# Reshaping an antibody interface against a Kocuria dehydratase

The starting design is an antibody Fv that rests its heavy-chain loops across two helices and the adjoining loops of a putative pterin-4-alpha-carbinolamine dehydratase from Kocuria. Every structure and effect described here comes from computational prediction, not measurement.

Target: MDHSTGQLTDQEIAEAQLADWSVEDGVLRASFDTGDFLSGLEFVTALAEIAEEVGHHPDVLLTYPSVQLSLISHDVEAITQKDVNMARRLSELAAQLGVSAA

Starting design: VH: EVQLVESGGGLVQPGGSLRLSCAASGFSIKPFAMNWVRQAPGKGLEWVGEIRSKVRGYTTHYAESVKGRFTISRDDSKNSLYLQMNSLKTEDTAVYYCARSQGGRKSSYTDIDYKVPWGQGTTVTVSS VL: DIVMTQTPLSLSVTPGQPASISCKSSQSLVDSNGRNQLNWVLQKPGQSPQRLIYEASNRDSGVPDRFSGSGSGTDFTLKISRVEAEDVGVYYCMQYYSLPTFGQGTKLEIK

Structure prediction before any mutation:
């Protein structure tokens, strides 16, 4: 089985060292302090392009001060390597934009 | 690796036109405001203008010295920024650079992000 | 547009000696949060500008502690406690309170 499609253990997720992300109820979550609604929309617009390129999409909640992201692989209802890879890409985007995780 | 590369400069007579390009690599320009800055020979830096992101309506602003003569545009799909210069004057002679603005929640869209290195610039010479 | 006036426009400094550059703005650069929207940047020969100080007084990462910024509102100062050979170049203050403008630049040379 391709490792990118199989459920990761809690240890494997921790070893990925995703400083901006945490596991909550089997879902990989992060919140980024975008500061205002249009700055959040800029972040969402940029991350949407990455999600389309990769073919893997987070759930997105845009609020006035923040963008909240959730990653899970719905085909297996678990966190997989695809989620970890996307989380890393989205943290890199946040850093380019000067946006801090909460 | 983050890069900005300017091109399109040359020698032109007063009253002429020229179009500059800036190609970005290593990041997407889409969420950022982008800027043109110039430096005349032996002179200091002068901000020329900006174009904001699509989310902010692609709004442009210009220094008074170029307003009405210069037009900034962008093509996010090509990751590129452009400067159309018309009615050129000898005082427009300079090396032209593009620069990315700071991102995130900062209220000032005009704060340049100096962590993104400028390219070598493209030289525009306006003389008779 | 906000006018930024730097003094002096040229400095010639013996290595190890201090240097001080003044920047005055035609209006206050303090935003609604009390932060001064002023950068100090250095353009070394043949290089792109590098930020030294942001918000008038905060040293950027990797900038030696011999560089310090002070002032508020309309009057700002950059100080170098001990000038080194690598500090040569042109120093600009730059405001981003509104459409950005630069000071004229201060050329620092080793004497």
């Amino acid at each position: 089985m391709d490792h990118s499609t199989g459920q990761l253990t809690d240890q494997e997720i921790a070893e990925a060292q995703l400083a901006d992300w945490s596991v909550e109820d089997g879902v990989l979550r992060a919140s980024f302090d975008t500061g205002d609604f249009l700055s959040g929309l800029e972040f969402v617009t940029a991350l949407a392009e990455i999600a389309e390129e990769v073919g893997h999409h987070p759930d997105v909640l845009l609020t006035y001060p923040s963008v909240q992201l959730s990653l899970i692989s719905h085909d297996v209802e678990a966190i997989t390597q695809k989620d970890v890879n996307m989380a890393r890409r989205l943290s890199e985007l946040a850093a380019q934009l000067g946006v801090s995780a909460a | 690796e983050v890069q900005l590369v300017e091109s399109g400069g040359g020698l032109v007579q007063p009253g002429g036109s020229l179009r500059l390009s800036c190609a970005a690599s290593g990041f997407s320009i889409k969420p950022f405001a982008m800027n043109w800055v110039r430096q005349a020979p032996g002179k200091g830096l002068e901000w020329v203008g900006e174009i904001r992101s699509k989310v902010r309506g692609y709004t442009t602003h210009y220094a008074e010295s170029v307003k009405g003569r210069f037009t900034i545009s962008r093509d996010d799909s090509k990751n590129s920024l452009y400067l159309q210069m018309n009615s050129l004057k000898t005082e427009d002679t300079a090396v032209y650079y593009c620069a990315r603005s700071q991102g995130g929640r900062k209220s000032s869209y005009t704060d340049i992000d100096y962590k993104v290195p400028w390219g070598q610039g493209t030289t525009v010479t306006v003389s008779s | 547009d906000i006018v930024m006036t730097q003094t002096p426009l040229s400095l010639s400094v013996t290595p190890g000696q201090p240097a001080s550059i003044s920047c005055k703005s035609s209006q206050s650069l303090v935003d609604s949060n009390g932060r001064n929207q002023l950068n100090w940047v250095l353009q070394k020969p043949g290089q792109s500008p590098q930020r030294l100080i942001y918000e008038a007084s905060n040293r950027d990462s990797g900038v030696p502690d011999r560089f310090s910024g002070s002032g508020s509102g309309t009057d700002f100062t950059l100080k170098i406690s001990r000038v080194e050979a690598e500090d040569v170049g042109v120093y600009y203050c730059m405001q981003y309170y509104s459409l950005p403008t630069f000071g004229q630049g201060t050329k620092l040379e080793i004497k």

Numbering is sequential along each chain. Heavy-chain K30 forms a salt bridge with target E49, while heavy-chain S53, V55 and R56 surround target E42. Heavy-chain P31 spans both helices, and heavy-chain F32 lies against target Q96 and L97.

## The heavy-chain loops

Problem: What happens to affinity when heavy-chain K30Q, F32L and S53M are introduced?

Solution: Predicted affinity falls sharply. The original lysine pairs with target E49, the phenylalanine covers target Q96 and L97, and the serine hydrogen-bonds to target E42. The variant cannot be placed reliably. Methionine lacks serine's hydroxyl and may crowd that acid, but no change is tested alone.

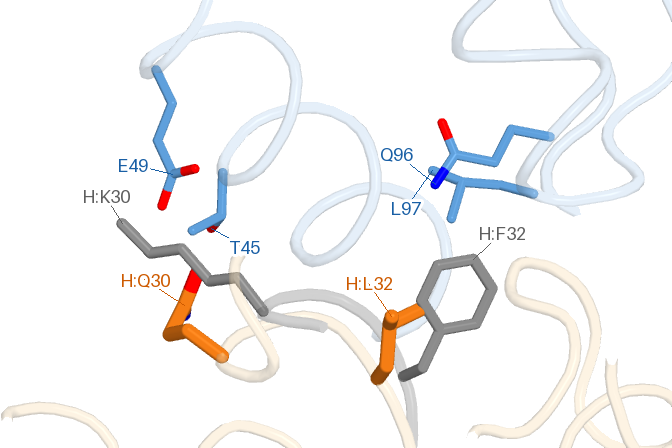
Heavy-chain K30Q and F32L with target T45, E49, Q96 and L97, showing old side chains in gray, new ones in orange and target residues in blue. Only one of the repeated predictions is pictured each time, with dashes for its possible hydrogen bonds; a bond that most other predictions lack is treated as absent in the text.

Problem: Does the heavy-chain F27L, K30N variant lose affinity?

Solution: No, predicted affinity is preserved, and the start remains the running best. Asparagine hydrogen-bonds to target E49, which may compensate for lysine's salt bridge and packing. Heavy-chain position 27 gives up only a glancing contact with target Q96, and heavy-chain R100 loses its bond to that residue's backbone without evident cost.

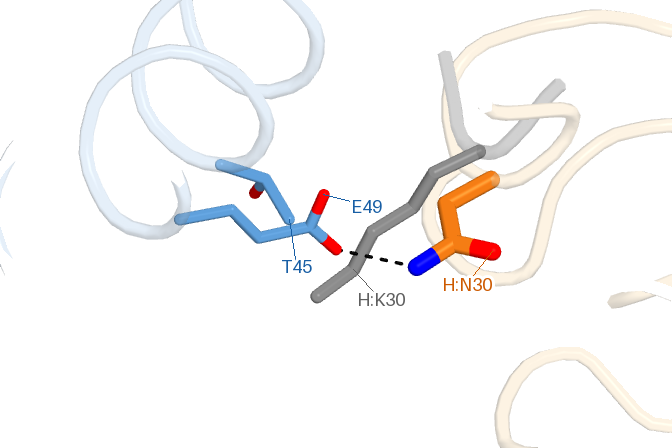
Heavy-chain K30N with target T45 and E49.

Problem: Compared with the running best, has the heavy-chain F32W, G104A, R105Q version improved binding?

Solution: No, modelled binding has declined, with no dependable pose. Beforehand, the glycine's backbone bonds to target S39 and L97, and the arginine rests on target T34 and G35. Alanine may restrict that backbone, or tryptophan may crowd target Q96 and L97.

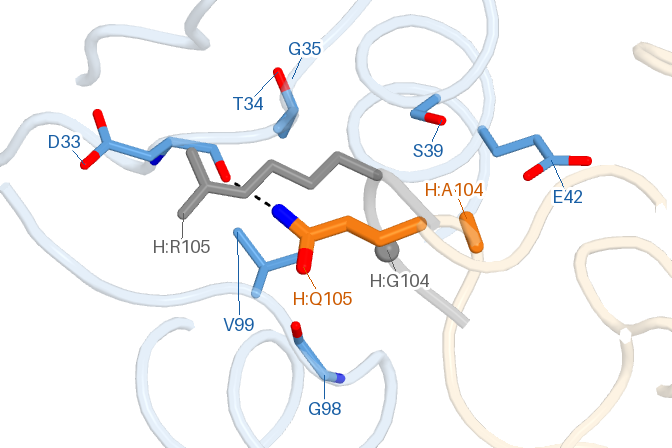
Heavy-chain R105Q and G104A with target residues including T34, G35 and S39.

Problem: Suppose heavy-chain S28T, R52L and K54M are present. Does this become a poorer binder?

Solution: No, a better one in the prediction, and it becomes the running best. Threonine grazes target E49 as serine does, methionine newly brushes target T45, and heavy-chain position 52 has no stable contact either way. Two positive charges disappear, but the contacts do not explain the gain.

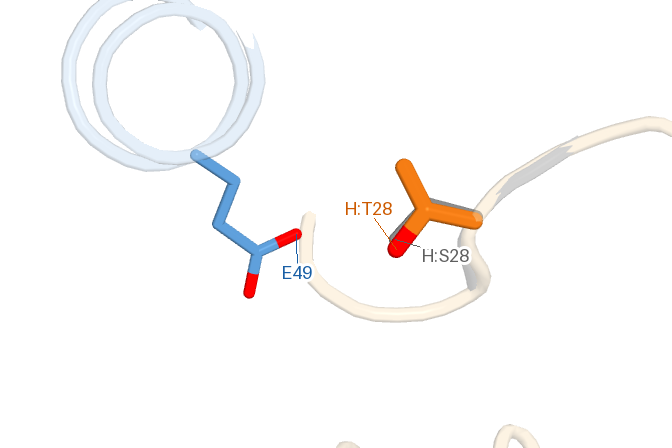
Heavy-chain S28T with target E49.

Problem: Does the heavy-chain F27L, R100N, R105T variant lose or gain affinity relative to the running best?

Solution: It loses a great deal of predicted affinity. The binder shifts, bringing heavy-chain L27 and Y114 against target Q96. Asparagine drops the bond to that residue's backbone, threonine leaves target G35, and heavy-chain G104 releases target S39. Since F27L and loss of the Q96 bond are tolerated earlier, suspicion falls around heavy-chain position 105.

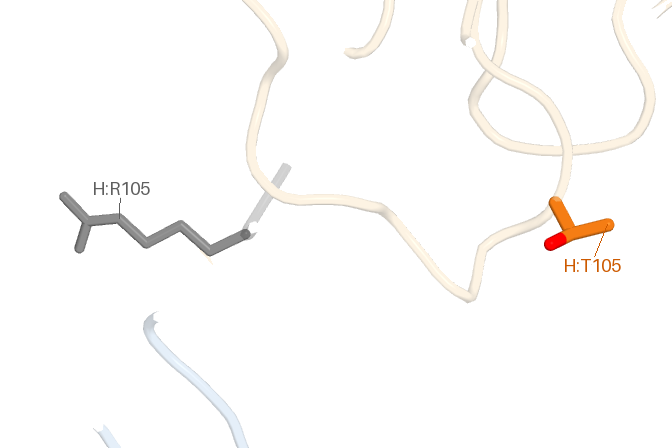
Heavy-chain R105T, with the old binder overlaid on the new pose.

Problem: What happens to affinity when heavy-chain R56K and G103S are introduced?

Solution: Computed affinity falls steeply, and no trustworthy pose emerges. The arginine lies against target L38, hydrogen-bonds to target S39 and pairs with target E42. Lysine keeps the charge but lacks the flat, branched tip that can serve several partners. Replacing the glycine beside target L97 may also strain the loop.

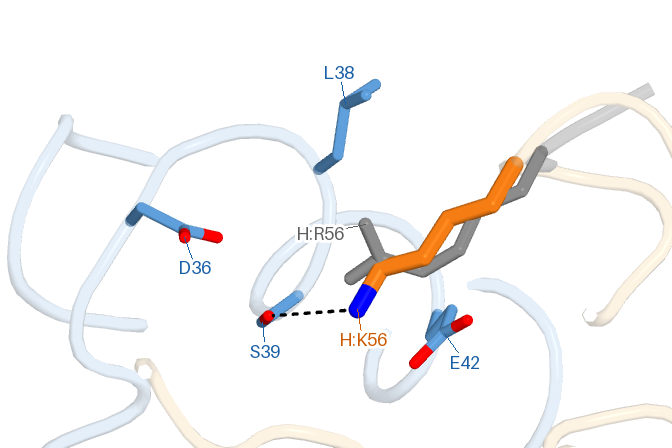
Heavy-chain R56K with target D36, L38, S39 and E42.

Problem: Does the heavy-chain F32M, V55E, R100Q variant lose affinity?

Solution: Yes, much predicted affinity is lost, and the placement is uncertain. The valine nestles against target L38, L41 and E42, so glutamate would put negative charge beside two hydrophobic residues and another acid. That is a plausible cause, although the other changes also replace residues contacting target Q96.

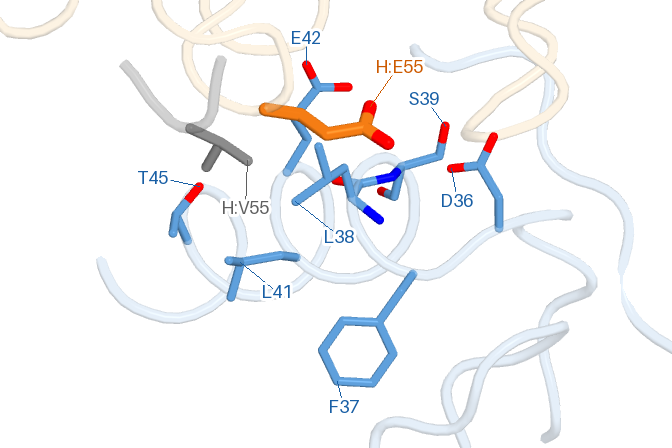
Heavy-chain V55E, overlaid on the earlier pose, with target residues including L38, L41 and E42.

Problem: Against the running best, has the heavy-chain G103A, R105S version improved binding?

Solution: No, predicted binding has declined. Alanine fits closer against target L97, and heavy-chain K30 reaches target T45. However, serine loses arginine's contact with target G35, heavy-chain G104 releases target S39, and heavy-chain F32 leaves target Q96. These losses apparently outweigh the added packing.

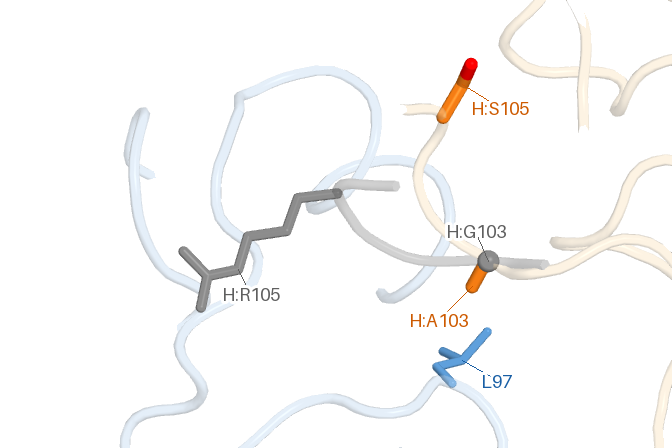
Heavy-chain R105S and G103A with target L97, the old binder overlaid on the new pose.

## The rim and the patch around target Q96

Problem: Suppose heavy-chain T110S and light-chain N33R are present. Does this become a poorer binder?

Solution: No, it is predicted to be a better one, and both changes join the running best. Neither position holds a lasting target contact before or after. Added positive charge may suit this acidic target, but direct contacts offer no explanation.

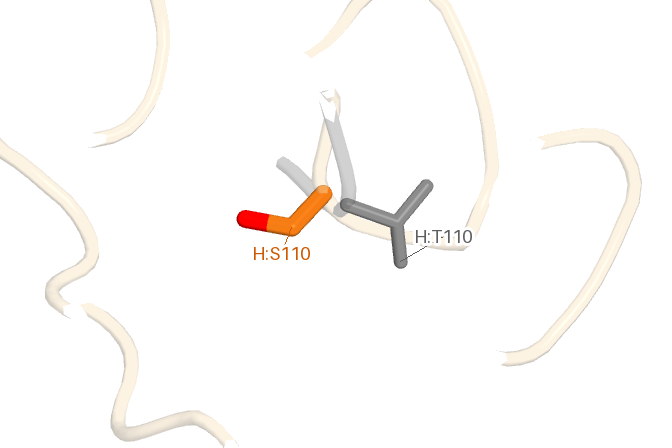
Heavy-chain T110S, with no target residue near enough to draw.

Problem: Does the heavy-chain G26L, F32P variant lose or gain affinity relative to the running best?

Solution: It loses predicted affinity heavily and has no reliable pose. Before the changes, the glycine's backbone bonds to target Q96 and the phenylalanine covers target Q96 and L97. Removing glycine and adding proline both restrict backbone shape, so either could distort the loop.

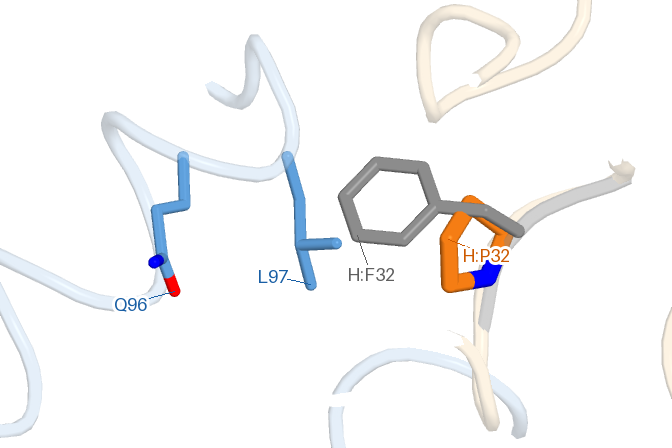
Heavy-chain F32P with target Q96 and L97.

Problem: What happens to affinity when heavy-chain T28S, Q102G and D113H are introduced?

Solution: Modelled affinity falls greatly. Serine still skims target E49 but no longer A46, histidine just reaches target A95, and heavy-chain position 102 has no stable contact either way. The binder shifts, losing heavy-chain G26's bond to target Q96 and heavy-chain S53's packing against target E42, which suggests indirect damage.

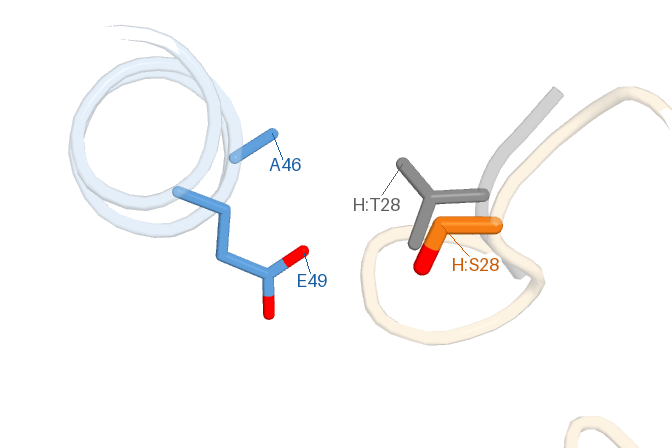
Heavy-chain T28S with target A46 and E49.

Problem: Does the heavy-chain F32T, R100N variant lose affinity?

Solution: No, it gains predicted affinity and becomes the running best. Threonine only brushes target L97, and target Q96 loses both the phenyl ring and its bonds with heavy-chain R100 and G26. In the shifted pose, heavy-chain R56 gains a salt bridge to target D36 and packing against target L38, while heavy-chain R105 bonds backbone to backbone with target A95. The smaller side chains may together let the binder settle differently.

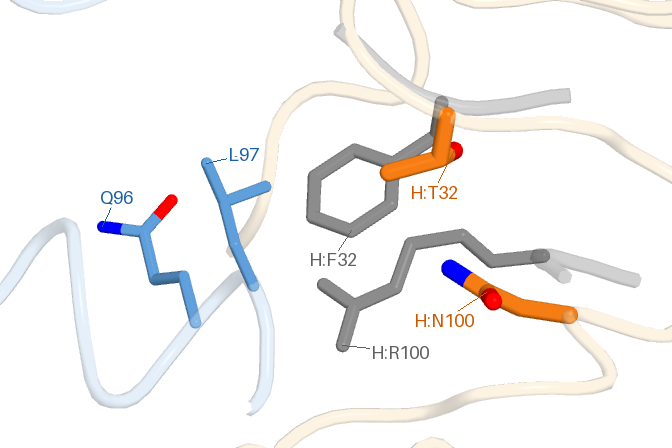
Heavy-chain F32T and R100N with target Q96 and L97.

## CDR-H3 and its neighbours

Problem: Compared with the running best, has the version with heavy-chain R105T and Y109E and light-chain R33H improved binding?

Solution: No, computed binding has declined severely. Threonine loses arginine's hydrogen bonds to target A95, G98 and S100. Glutamate replaces a tyrosine resting on target L18, R88 and S91, and sits near target D20, where repulsion is likely. Histidine trades arginine's contacts with target D33 and G35 for a bond to target Y64. Heavy-chain S107 and S110 also lose their bonds to target E92.

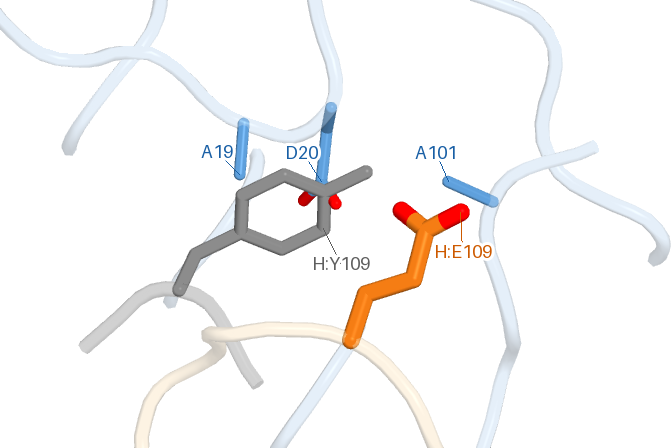
Heavy-chain Y109E with target A19, D20 and A101, the old binder overlaid on the new pose.

Problem: Suppose heavy-chain F27P and Y109L are present. Does this become a poorer binder?

Solution: Yes, a far poorer one by prediction. Leucine keeps contact with target R88 but loses target L18 and S91, along with tyrosine's hydrogen bond to the target A19 backbone. Proline presses closer to target Q96, while light-chain R35 releases target S100. Tyrosine's reach and hydroxyl probably matter, though proline may share the blame.

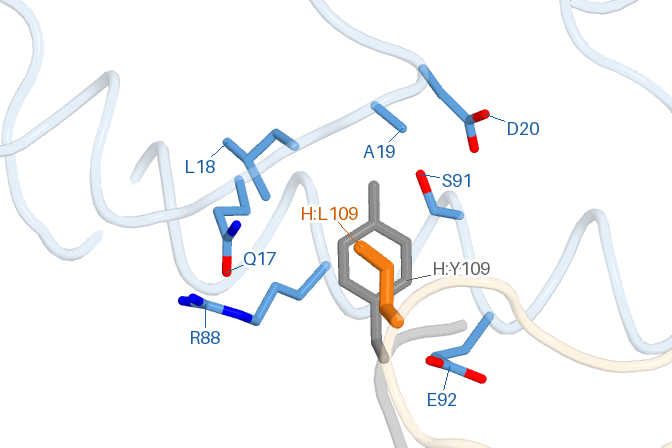
Heavy-chain Y109L with target residues including L18, A19, R88 and S91.

Problem: Does the heavy-chain Y109R, I112L, Y114F variant lose or gain affinity relative to the running best?

Solution: It loses predicted affinity by a wide margin. The binder shifts, and none of the new residues keeps a stable contact. Beforehand, heavy-chain I112 grazes target E92, while heavy-chain Y114 hydrogen-bonds to it and lies along target A95 and Q96. Phenylalanine cannot supply that hydroxyl, and arginine may be repelled by target R88. Both heavy-chain serine bonds to target E92 vanish too.

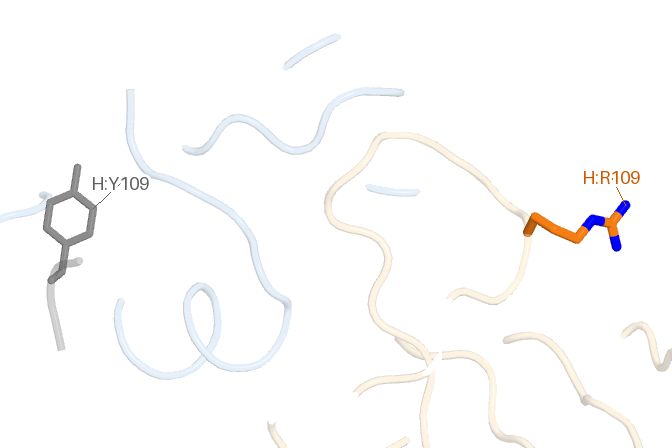
Heavy-chain Y109R, with the old binder overlaid on the new pose.

Problem: What happens to affinity when heavy-chain R56N and Y109L are introduced?

Solution: Predicted affinity falls sharply, with no credible pose. Short, neutral asparagine cannot reproduce arginine's salt bridges to target D36 and E42, and leucine again removes the tyrosine that bonds to target A19. Either loss could contribute.

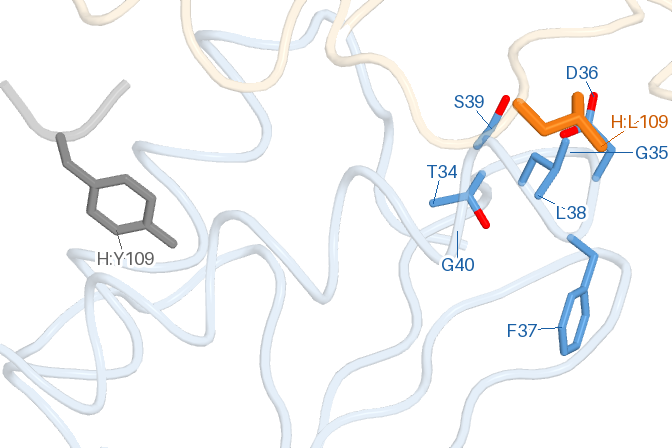
Heavy-chain Y109L, overlaid on the earlier pose, with target residues T34 through G40.

## The whole interface

The best design carries heavy-chain S28T, F32T, R52L, K54M, R100N and T110S with light-chain N33R. It is predicted to bind far better than the start, with a confidently modelled interface.

Final design: VH: EVQLVESGGGLVQPGGSLRLSCAASGFTIKPTAMNWVRQAPGKGLEWVGEILSMVRGYTTHYAESVKGRFTISRDDSKNSLYLQMNSLKTEDTAVYYCANSQGGRKSSYSDIDYKVPWGQGTTVTVSS VL: DIVMTQTPLSLSVTPGQPASISCKSSQSLVDSRGRNQLNWVLQKPGQSPQRLIYEASNRDSGVPDRFSGSGSGTDFTLKISRVEAEDVGVYYCMQYYSLPTFGQGTKLEIK

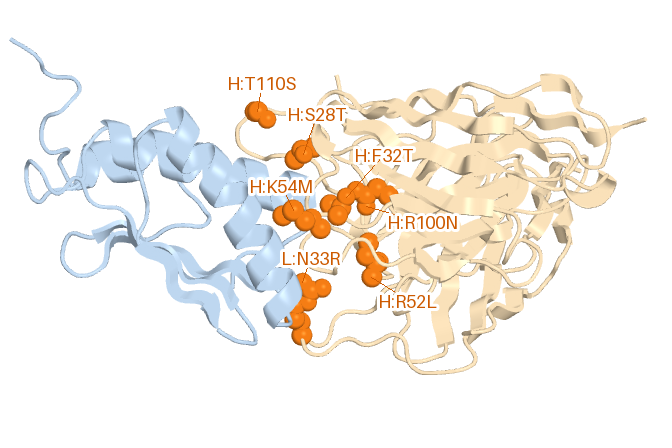
The final complex, with the target pale blue, the binder pale orange and side chains that differ from the start as orange spheres.

Around target E42, the predictions favor a compact heavy-chain cluster: P31 and V55 for nonpolar packing, S53 for a small hydroxyl, and R56 to bridge target D36 and E42. Facing target E49, heavy-chain position 30 appears to accept lysine or a neutral donor such as asparagine.

Along the other helix, they favor hydroxyls at heavy-chain S107, S110 and Y114 around target E92, heavy-chain Y109 against target L18, R88 and S91, and the long heavy-chain R105 beside target A95, G98 and S100. Light-chain S32, R33 and R35 add polar contacts around target D33 and G35. Small polar residues at heavy-chain positions 32 and 100 are favored as a pair, despite giving up contacts of their own.

The predictions argue against acids at heavy-chain positions 55 and 109, shortening heavy-chain R56 or R105, replacing the contacting tyrosines, and adding prolines to CDR-H1. Because every variant combines changes, each preference remains an inference.